User: The target is an anti-sigma factor antagonist from Streptomyces.

Target sequence: MPERLLITRTTTDDGVCLVTVAGEIDLDGSVRFREVLLSCLRTGQGAVADLAGVTFMDSSGINALITAHQAAEAGGVWLRLAAPQQAVRRVLELVGVDALIPSYPSVAEALAA

Starting minibinder sequence: PPELTEEERAEARRRFEKFIEEFQRMDEEMLRRAKGASREEILELNREFFEKLAELASVDEEDREDLRDYADRRYQ

Folding the sequences together gives this model.
């Protein structure tokens, strides 16, 4: 079976947790995505979700981002998005999520913000 | 994109709170209905979800069609 979704996490020297996602975030993938994001926010100084490889995000994937935003607010840490592809960015804009979770054209820019 | 004004931020927060409440309710219902569902049934649940989401976010007809096309791309 071909791998549909790859999620990795790394931690920068400054303690920022970088979550890199490639593929399609469907219903099952959304559970993994949420779990990694929340774990990242619990253990880091802030988090960047690198969406450059994400070609689709379903409703539960969008919910994972919202849930992570709420957790970041509650924990006093930040959450930033990097490099969402045009289709995903468009959907986030249409539903208003993009206005609440800062998005940057690249991981480097998200880290430097 | 330019920084939001304080009024724009407050309005976005109110929409976000209403969105979260309804989105979580809708997502819980979708997950419940998806238990044991075929892939085709899950695709239909996602279409239904994005239609309701467009309604909740007061998306105009052109943007609603974009959301429908988005949802269909994944499951056609």

Model: Everything said here about binding, structures and outcomes alike, comes from computational prediction rather than measurement.

User: Trial 1 makes F50->I in the binder's second helix and L67->G in its third. F50 rests against target I62, and L67 against target V91 and L94. What happens?

Model: The pair gives a large predicted loss, with no reliable binding pose. Both mutations shrink hydrophobic side chains, and glycine also tends to destabilize helices, so either could be responsible. The starting design remains the incumbent, the best so far.

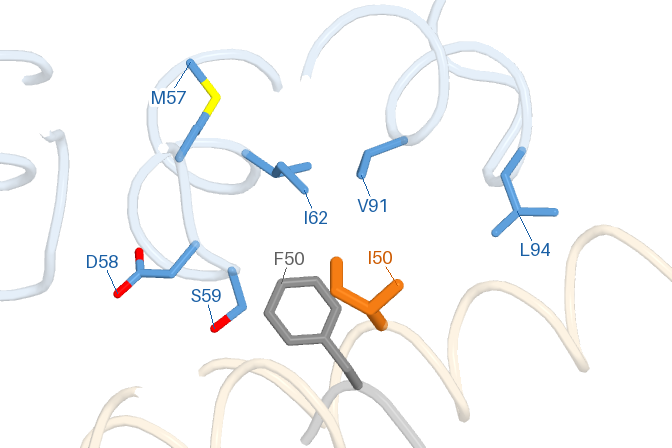
Binder F50->I near target I62 and V91, with the old side chain gray, the new one orange and target residues blue. Each close-up shows one of several predicted models, with close polar atoms joined by dashes; some don't hold up in repeat predictions, and the text doesn't count them.

User: Trial 2 is R74->I, in the third helix. The arginine forms a salt bridge with target E24 and lies against target F56.

Model: It underperforms in silico, and its placement is uncertain. Isoleucine is hydrophobic but short and uncharged, so losing the salt bridge is a likely cause.

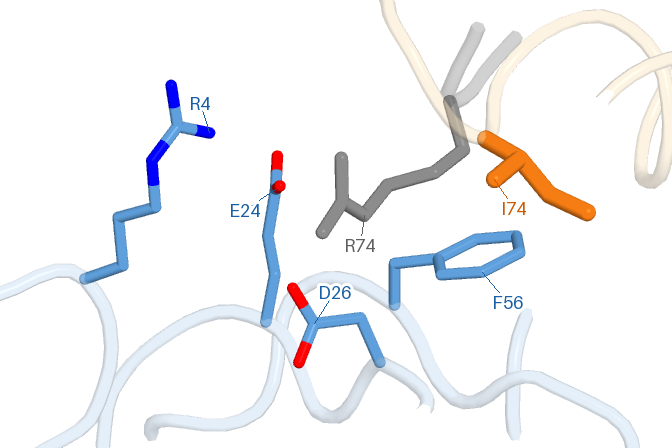
Binder R74->I near target E24, D26 and F56.

User: Trial 3 pairs R39->K in the second helix with R73->W in the third. Binder R39 sits near the similarly charged target R4, and R73 touches target F56.

Model: This is a predicted loss, without a dependable pose. Lysine keeps the positive charge and tryptophan may be too bulky beside target F56, but their effects cannot be separated.

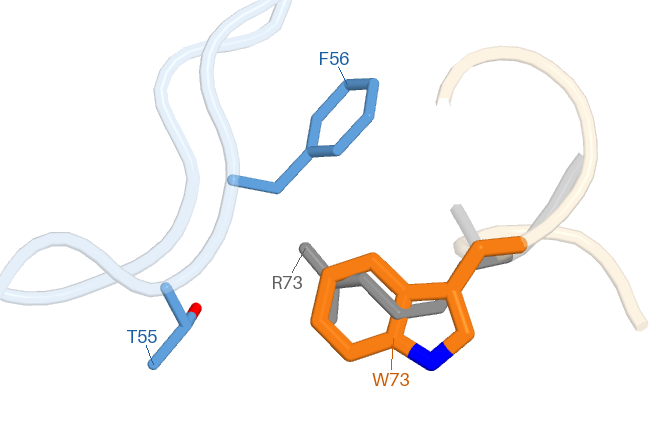
Binder R73->W near target T55 and F56.

User: Trial 4 combines F16->R, in the first helix, with F50->G. These rings contact target L100 and I62, respectively.

Model: The variant underperforms in silico and finds no convincing pose. Removing both rings probably costs hydrophobic packing, though neither mutation can be blamed individually.

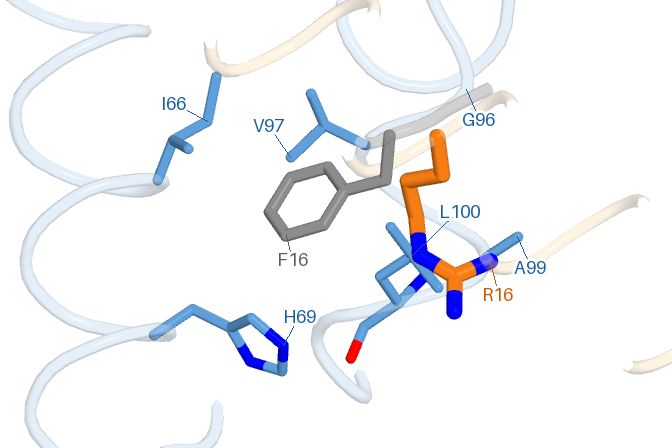
Binder F16->R near target I66 and L100, with the variant laid onto the incumbent's pose.

User: Trial 5 is Y70->N. From the third helix, the tyrosine touches target F56, M57, A87 and V91 and hydrogen-bonds to the M57 backbone.

Model: A predicted loss follows, again with uncertain placement. Asparagine can form hydrogen bonds, but it probably cannot fill this hydrophobic patch or reach that backbone.

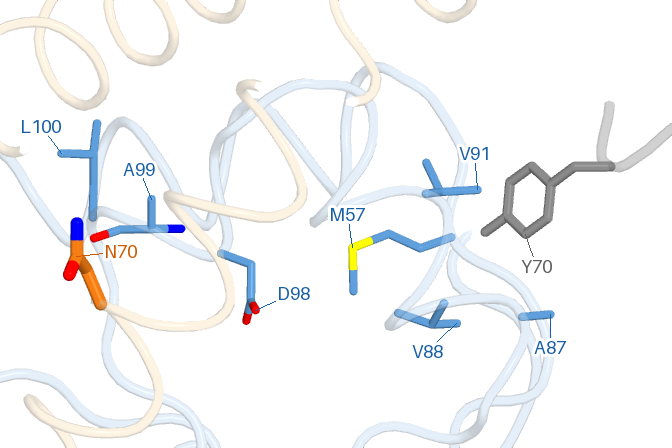
Binder Y70->N near target M57, A87 and V91, with the variant laid onto the incumbent's pose.

User: Trial 6 is N46->E, in the second helix, where asparagine only grazes target D58 and S59.

Model: It brings a large predicted gain and becomes the incumbent. The local contacts do not explain this, since the glutamate sits near the equally negative target D58. Elsewhere, binder F19 and F23 take over from L53 against target V95, and binder Q24 hydrogen-bonds to target N63. The first helix may be seated better.

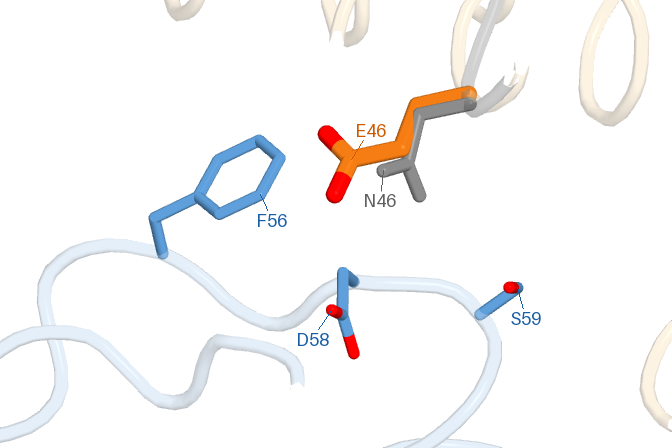
Binder N46->E near target F56, D58 and S59.

User: Trial 7 is M30->Y, in the first helix. The methionine makes only faint contact with target L27, S59 and S60.

Model: Tyrosine outperforms it in silico and is carried forward. Y30 hydrogen-bonds to target D58, so a rigid ring holding a hydroxyl toward the acid probably suits this spot. Binder A34 also replaces L31 against target L27.

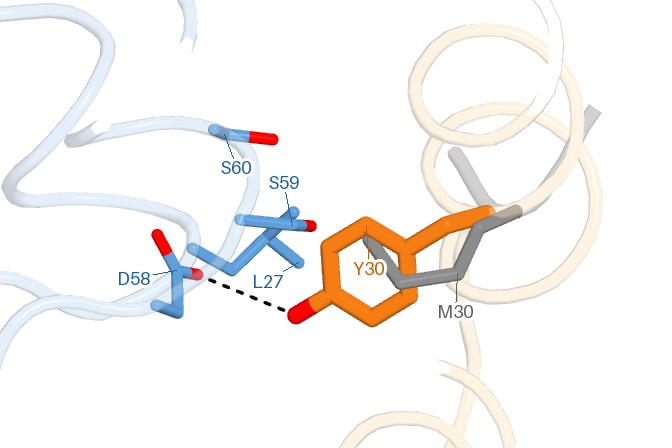
Binder M30->Y near target L27, D58, S59 and S60.

User: Trial 8 is D66->E, in the third helix. The aspartate lies against target R90 and forms a salt bridge with it.

Model: The result is a large predicted loss, even though glutamate keeps both interactions. Binder F23 and D27 lose packing against target S59, and A34 leaves target L27, while binder Q24 gains a hydrogen bond to target Q70. The longer side chain may shift the binder in this particular design.

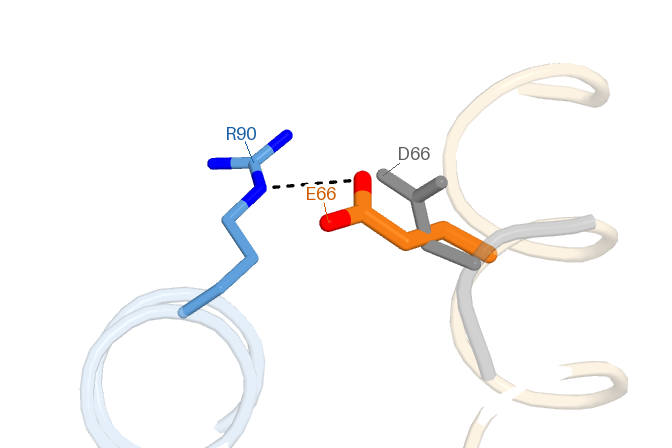
Binder D66->E beside target R90.

User: Trial 9 makes F23->Y, Q24->N, E46->F and F50->M. Binder F23 contacts target S59, I62, N63, I66 and V95, and Q24 hydrogen-bonds to target N63. Binder E46 and F50 both touch target F56 and lie by D58.

Model: Together they underperform by a wide margin in silico, leaving no trustworthy pose. A hydroxyl added to the closely surrounded ring at 23, or a shorter reach at 24, could hurt, as could either second-helix mutation.

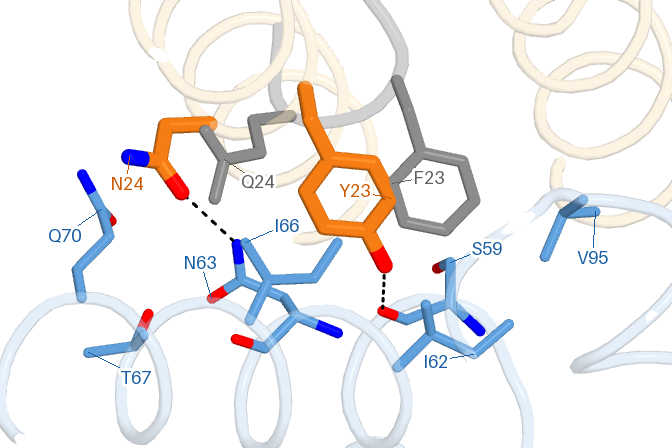
Binder F23->Y and Q24->N near target I62, N63, I66 and Q70.

User: Trial 10 is Y30->K with A34->L. Binder Y30 hydrogen-bonds to target D58, and A34 touches target L27.

Model: That is a large predicted loss. K30 forms a salt bridge with target D58 and hydrogen-bonds to S59 and S60, but L34 makes no lasting contact. Binder F19 and F23 also leave target V95, and Q24 trades target N63 for Q70. The new polar contacts apparently cannot offset the disturbed first helix, whichever mutation disturbs it.

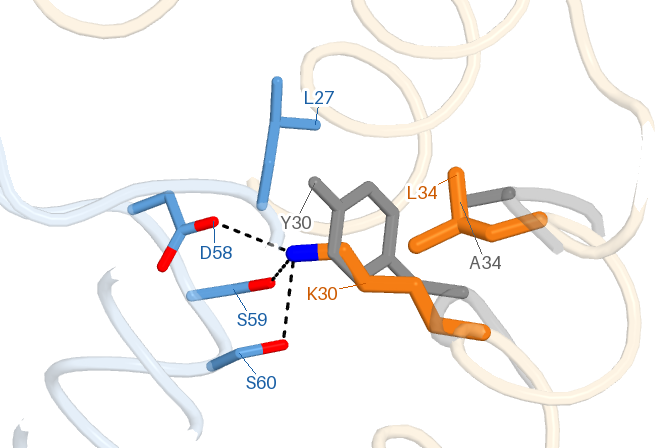
Binder Y30->K and A34->L near target L27, D58, S59 and S60.

User: Trial 11 pairs Q24->H with F49->M. Binder Q24 hydrogen-bonds to target N63, and F49, in the second helix, rests on target S59.

Model: The pair outperforms the incumbent in silico and replaces it. H24 hydrogen-bonds to both target N63 and Q70 and touches T67, while M49 only brushes target S59. Binder Y30 gains packing on target S60, and L31 returns to target L27. Histidine's ring nitrogens plausibly suit the neighbouring amides, though the credit belongs to the pair.

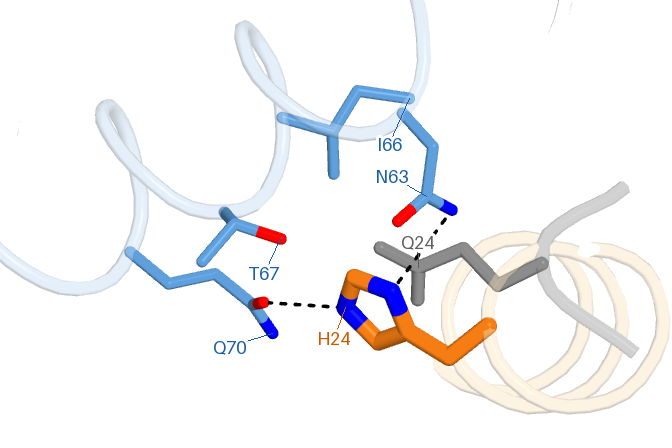
Binder Q24->H near target N63, T67 and Q70.

User: Trial 12 is F50->M alone. The ring now contacts target F56, D58, S59 and I62.

Model: A large predicted loss results. Methionine keeps only target S59, and both the binder Y30 hydrogen bond to target D58 and the binder R74 salt bridge to target E24 disappear. The broad, rigid ring seems to support the surrounding interface in a way a flexible chain cannot.

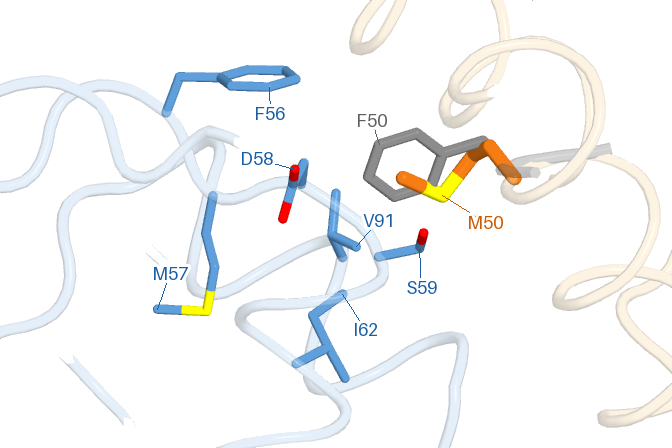
Binder F50->M near target F56, D58, S59 and I62.

User: Trial 13 combines F50->M with D66->E. In the incumbent, F50 has those same contacts and D66 pairs with target R90.

Model: This also underperforms heavily in silico. E66 keeps the salt bridge and reaches target L94, but M50 again touches only target S59, and binder F23 and H24 lose their hydrogen bonds to target N63. Glutamate evidently does not make up for the missing ring.

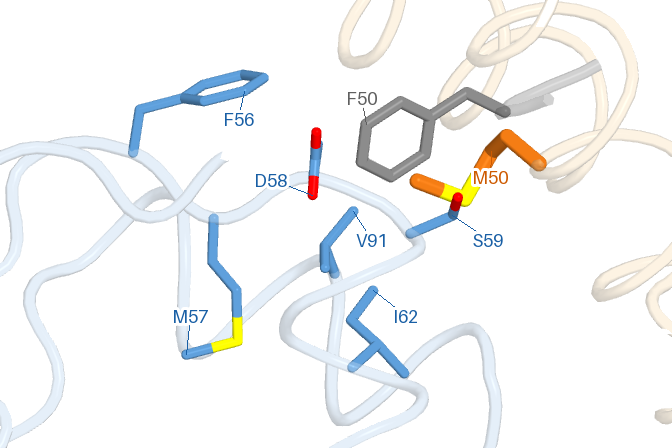
Binder F50->M near target F56, M57, S59 and I62.

User: Trial 14 is F50->N with A57->L. Binder F50 lies against target F56, D58, S59 and I62, while A57, in the same helix, skims target L94 and V95.

Model: The predicted loss is large, and no credible pose emerges. A small polar residue at 50 probably gives up the ring's packing. Leucine at 57 might add crowding, but its effect is not isolated.

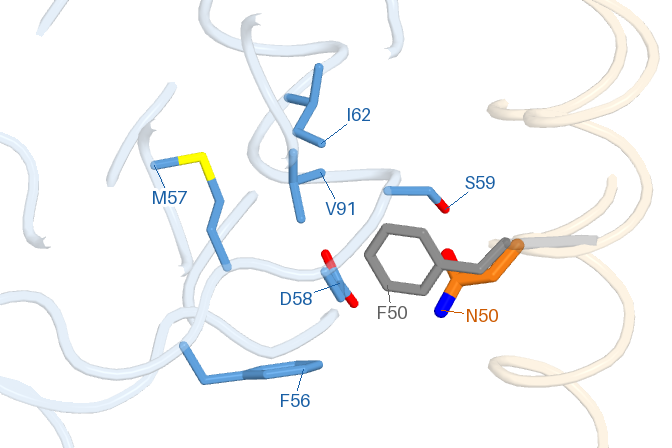
Binder F50->N near target F56, S59 and I62, with the variant laid onto the incumbent's pose.

User: Trial 15 makes H24->R and Y30->L. Binder H24 hydrogen-bonds to target N63 and Q70 and touches T67. Binder Y30 contacts target L27, S60 and D58, with a hydrogen bond to D58.

Model: They produce a large predicted loss. R24 hardly reaches target N63, and L30 retains only target L27. Both positions lose their hydrogen bonds, which probably loosens the first helix.

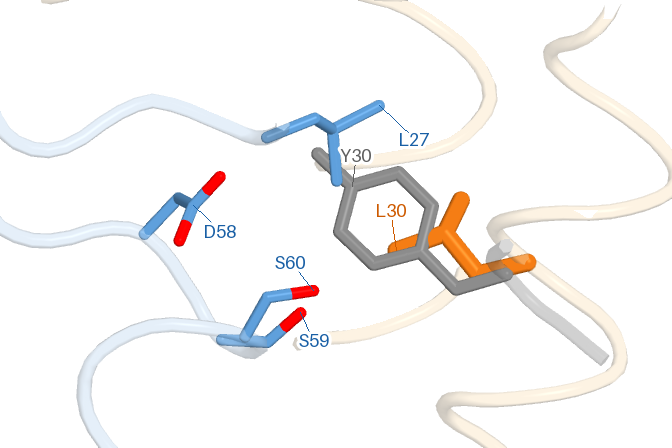
Binder Y30->L near target L27, D58, S59 and S60.

User: Trial 16 is L31->M, in the first helix, where leucine touches target L27.

Model: The prediction is essentially unchanged, so the incumbent stays. Methionine makes only glancing contact with target L27 and R34, suggesting that close packing here matters little.

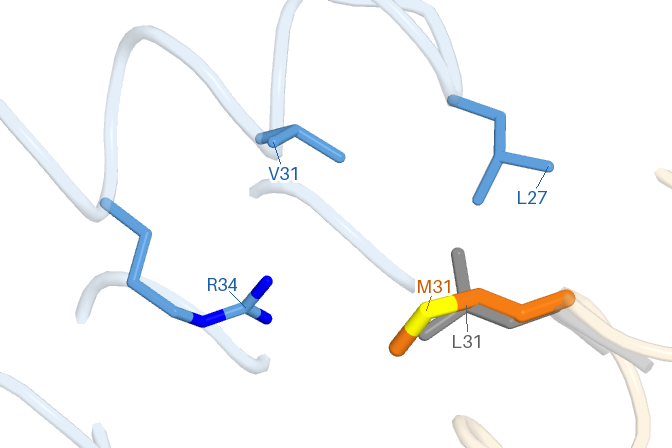
Binder L31->M near target L27, V31 and R34.

User: Trial 17 makes E22->Q, E40->R, V59->L and D66->E. Binder E22 and E40, in the first and second helices, have no persistent target contact. Binder V59, in a loop, touches target L94, and D66 pairs with target R90.

Model: The set gives a predicted gain and becomes the incumbent. Q22 and R40 stay off the interface. L59 and E66 both lie against target L94, and E66 keeps its salt bridge to target R90. Fuller cover of L94 may help, as may the less negative overall charge. Since D66->E alone was a large predicted loss earlier, its effect seems to depend on its surroundings.

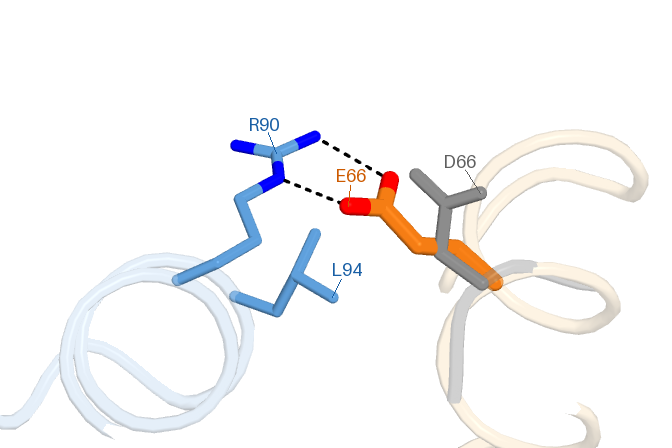
Binder D66->E near target R90 and L94.

User: Trial 18 is F16->R with R64->K. Binder F16 touches target L100, while R64, in the third helix, has no regular target contact.

Model: The variant performs about equally in silico and is not kept. R16 still lies against target L100, presumably through its hydrocarbon stem, and K64 stays clear of the target. This hints that F50->G was the costlier mutation in trial 4, although that was a different background.

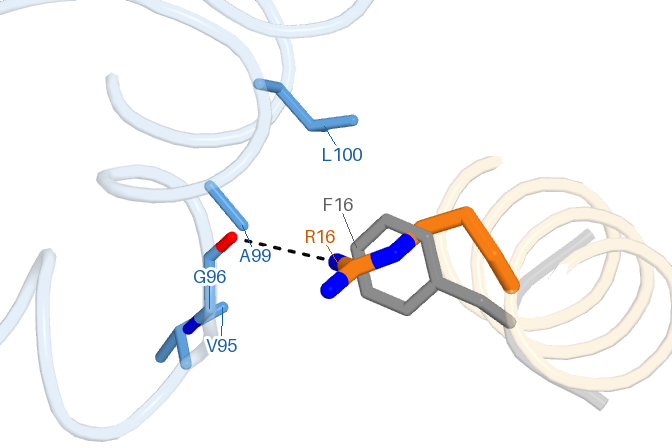
Binder F16->R near target V95, A99 and L100.

User: Which design is best overall, and what does this target want from a binder?

Model: The trial 17 design is best, with a confidently modelled interface and a large predicted gain over the start. It carries E22->Q, Q24->H, M30->Y, E40->R, N46->E, F49->M, V59->L and D66->E.

Final sequence: PPELTEEERAEARRRFEKFIEQFHRMDEEYLRRAKGASRREILELEREMFEKLAELASLDEEDREELRDYADRRYQ

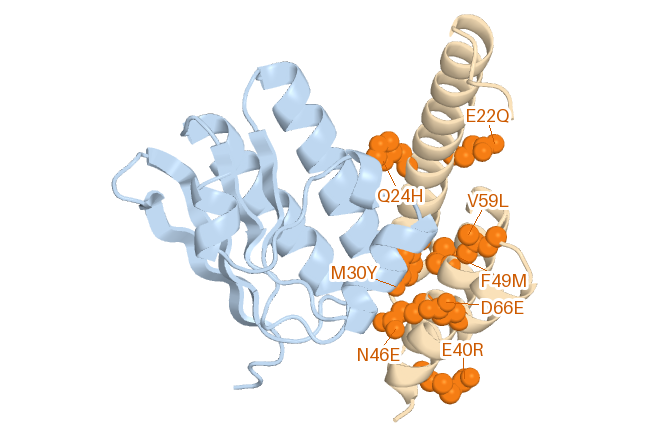
The final complex, with the target pale blue, the binder pale orange and side chains that differ from the start as orange spheres.

The predictions favor an aromatic centre: binder F50 beside target D58 and S59, Y70 against target F56, A87 and V91 and the M57 backbone, and F23 against target I62, N63 and I66. The evidence for F23 is less direct, since it changes only alongside other mutations.

Around that centre, they favor hydrogen-bonding rings, with binder Y30 facing target D58 and H24 facing target N63 and Q70. Binder R74 suits the acidic target E24 and D26, while acids at binder 63 and 66 meet target R90. Binder leucines at 59 and 67 cover target L94 and V91. Glutamate is favored over asparagine at binder 46 despite the nearby target D58, and binder positions 16 and 31 appear more tolerant.

The predictions argue against giving up the rings at binder 50 and 70 or the charge at 74. They also discourage assuming that an added salt bridge or a conservative swap will help, because either can come with lost packing elsewhere.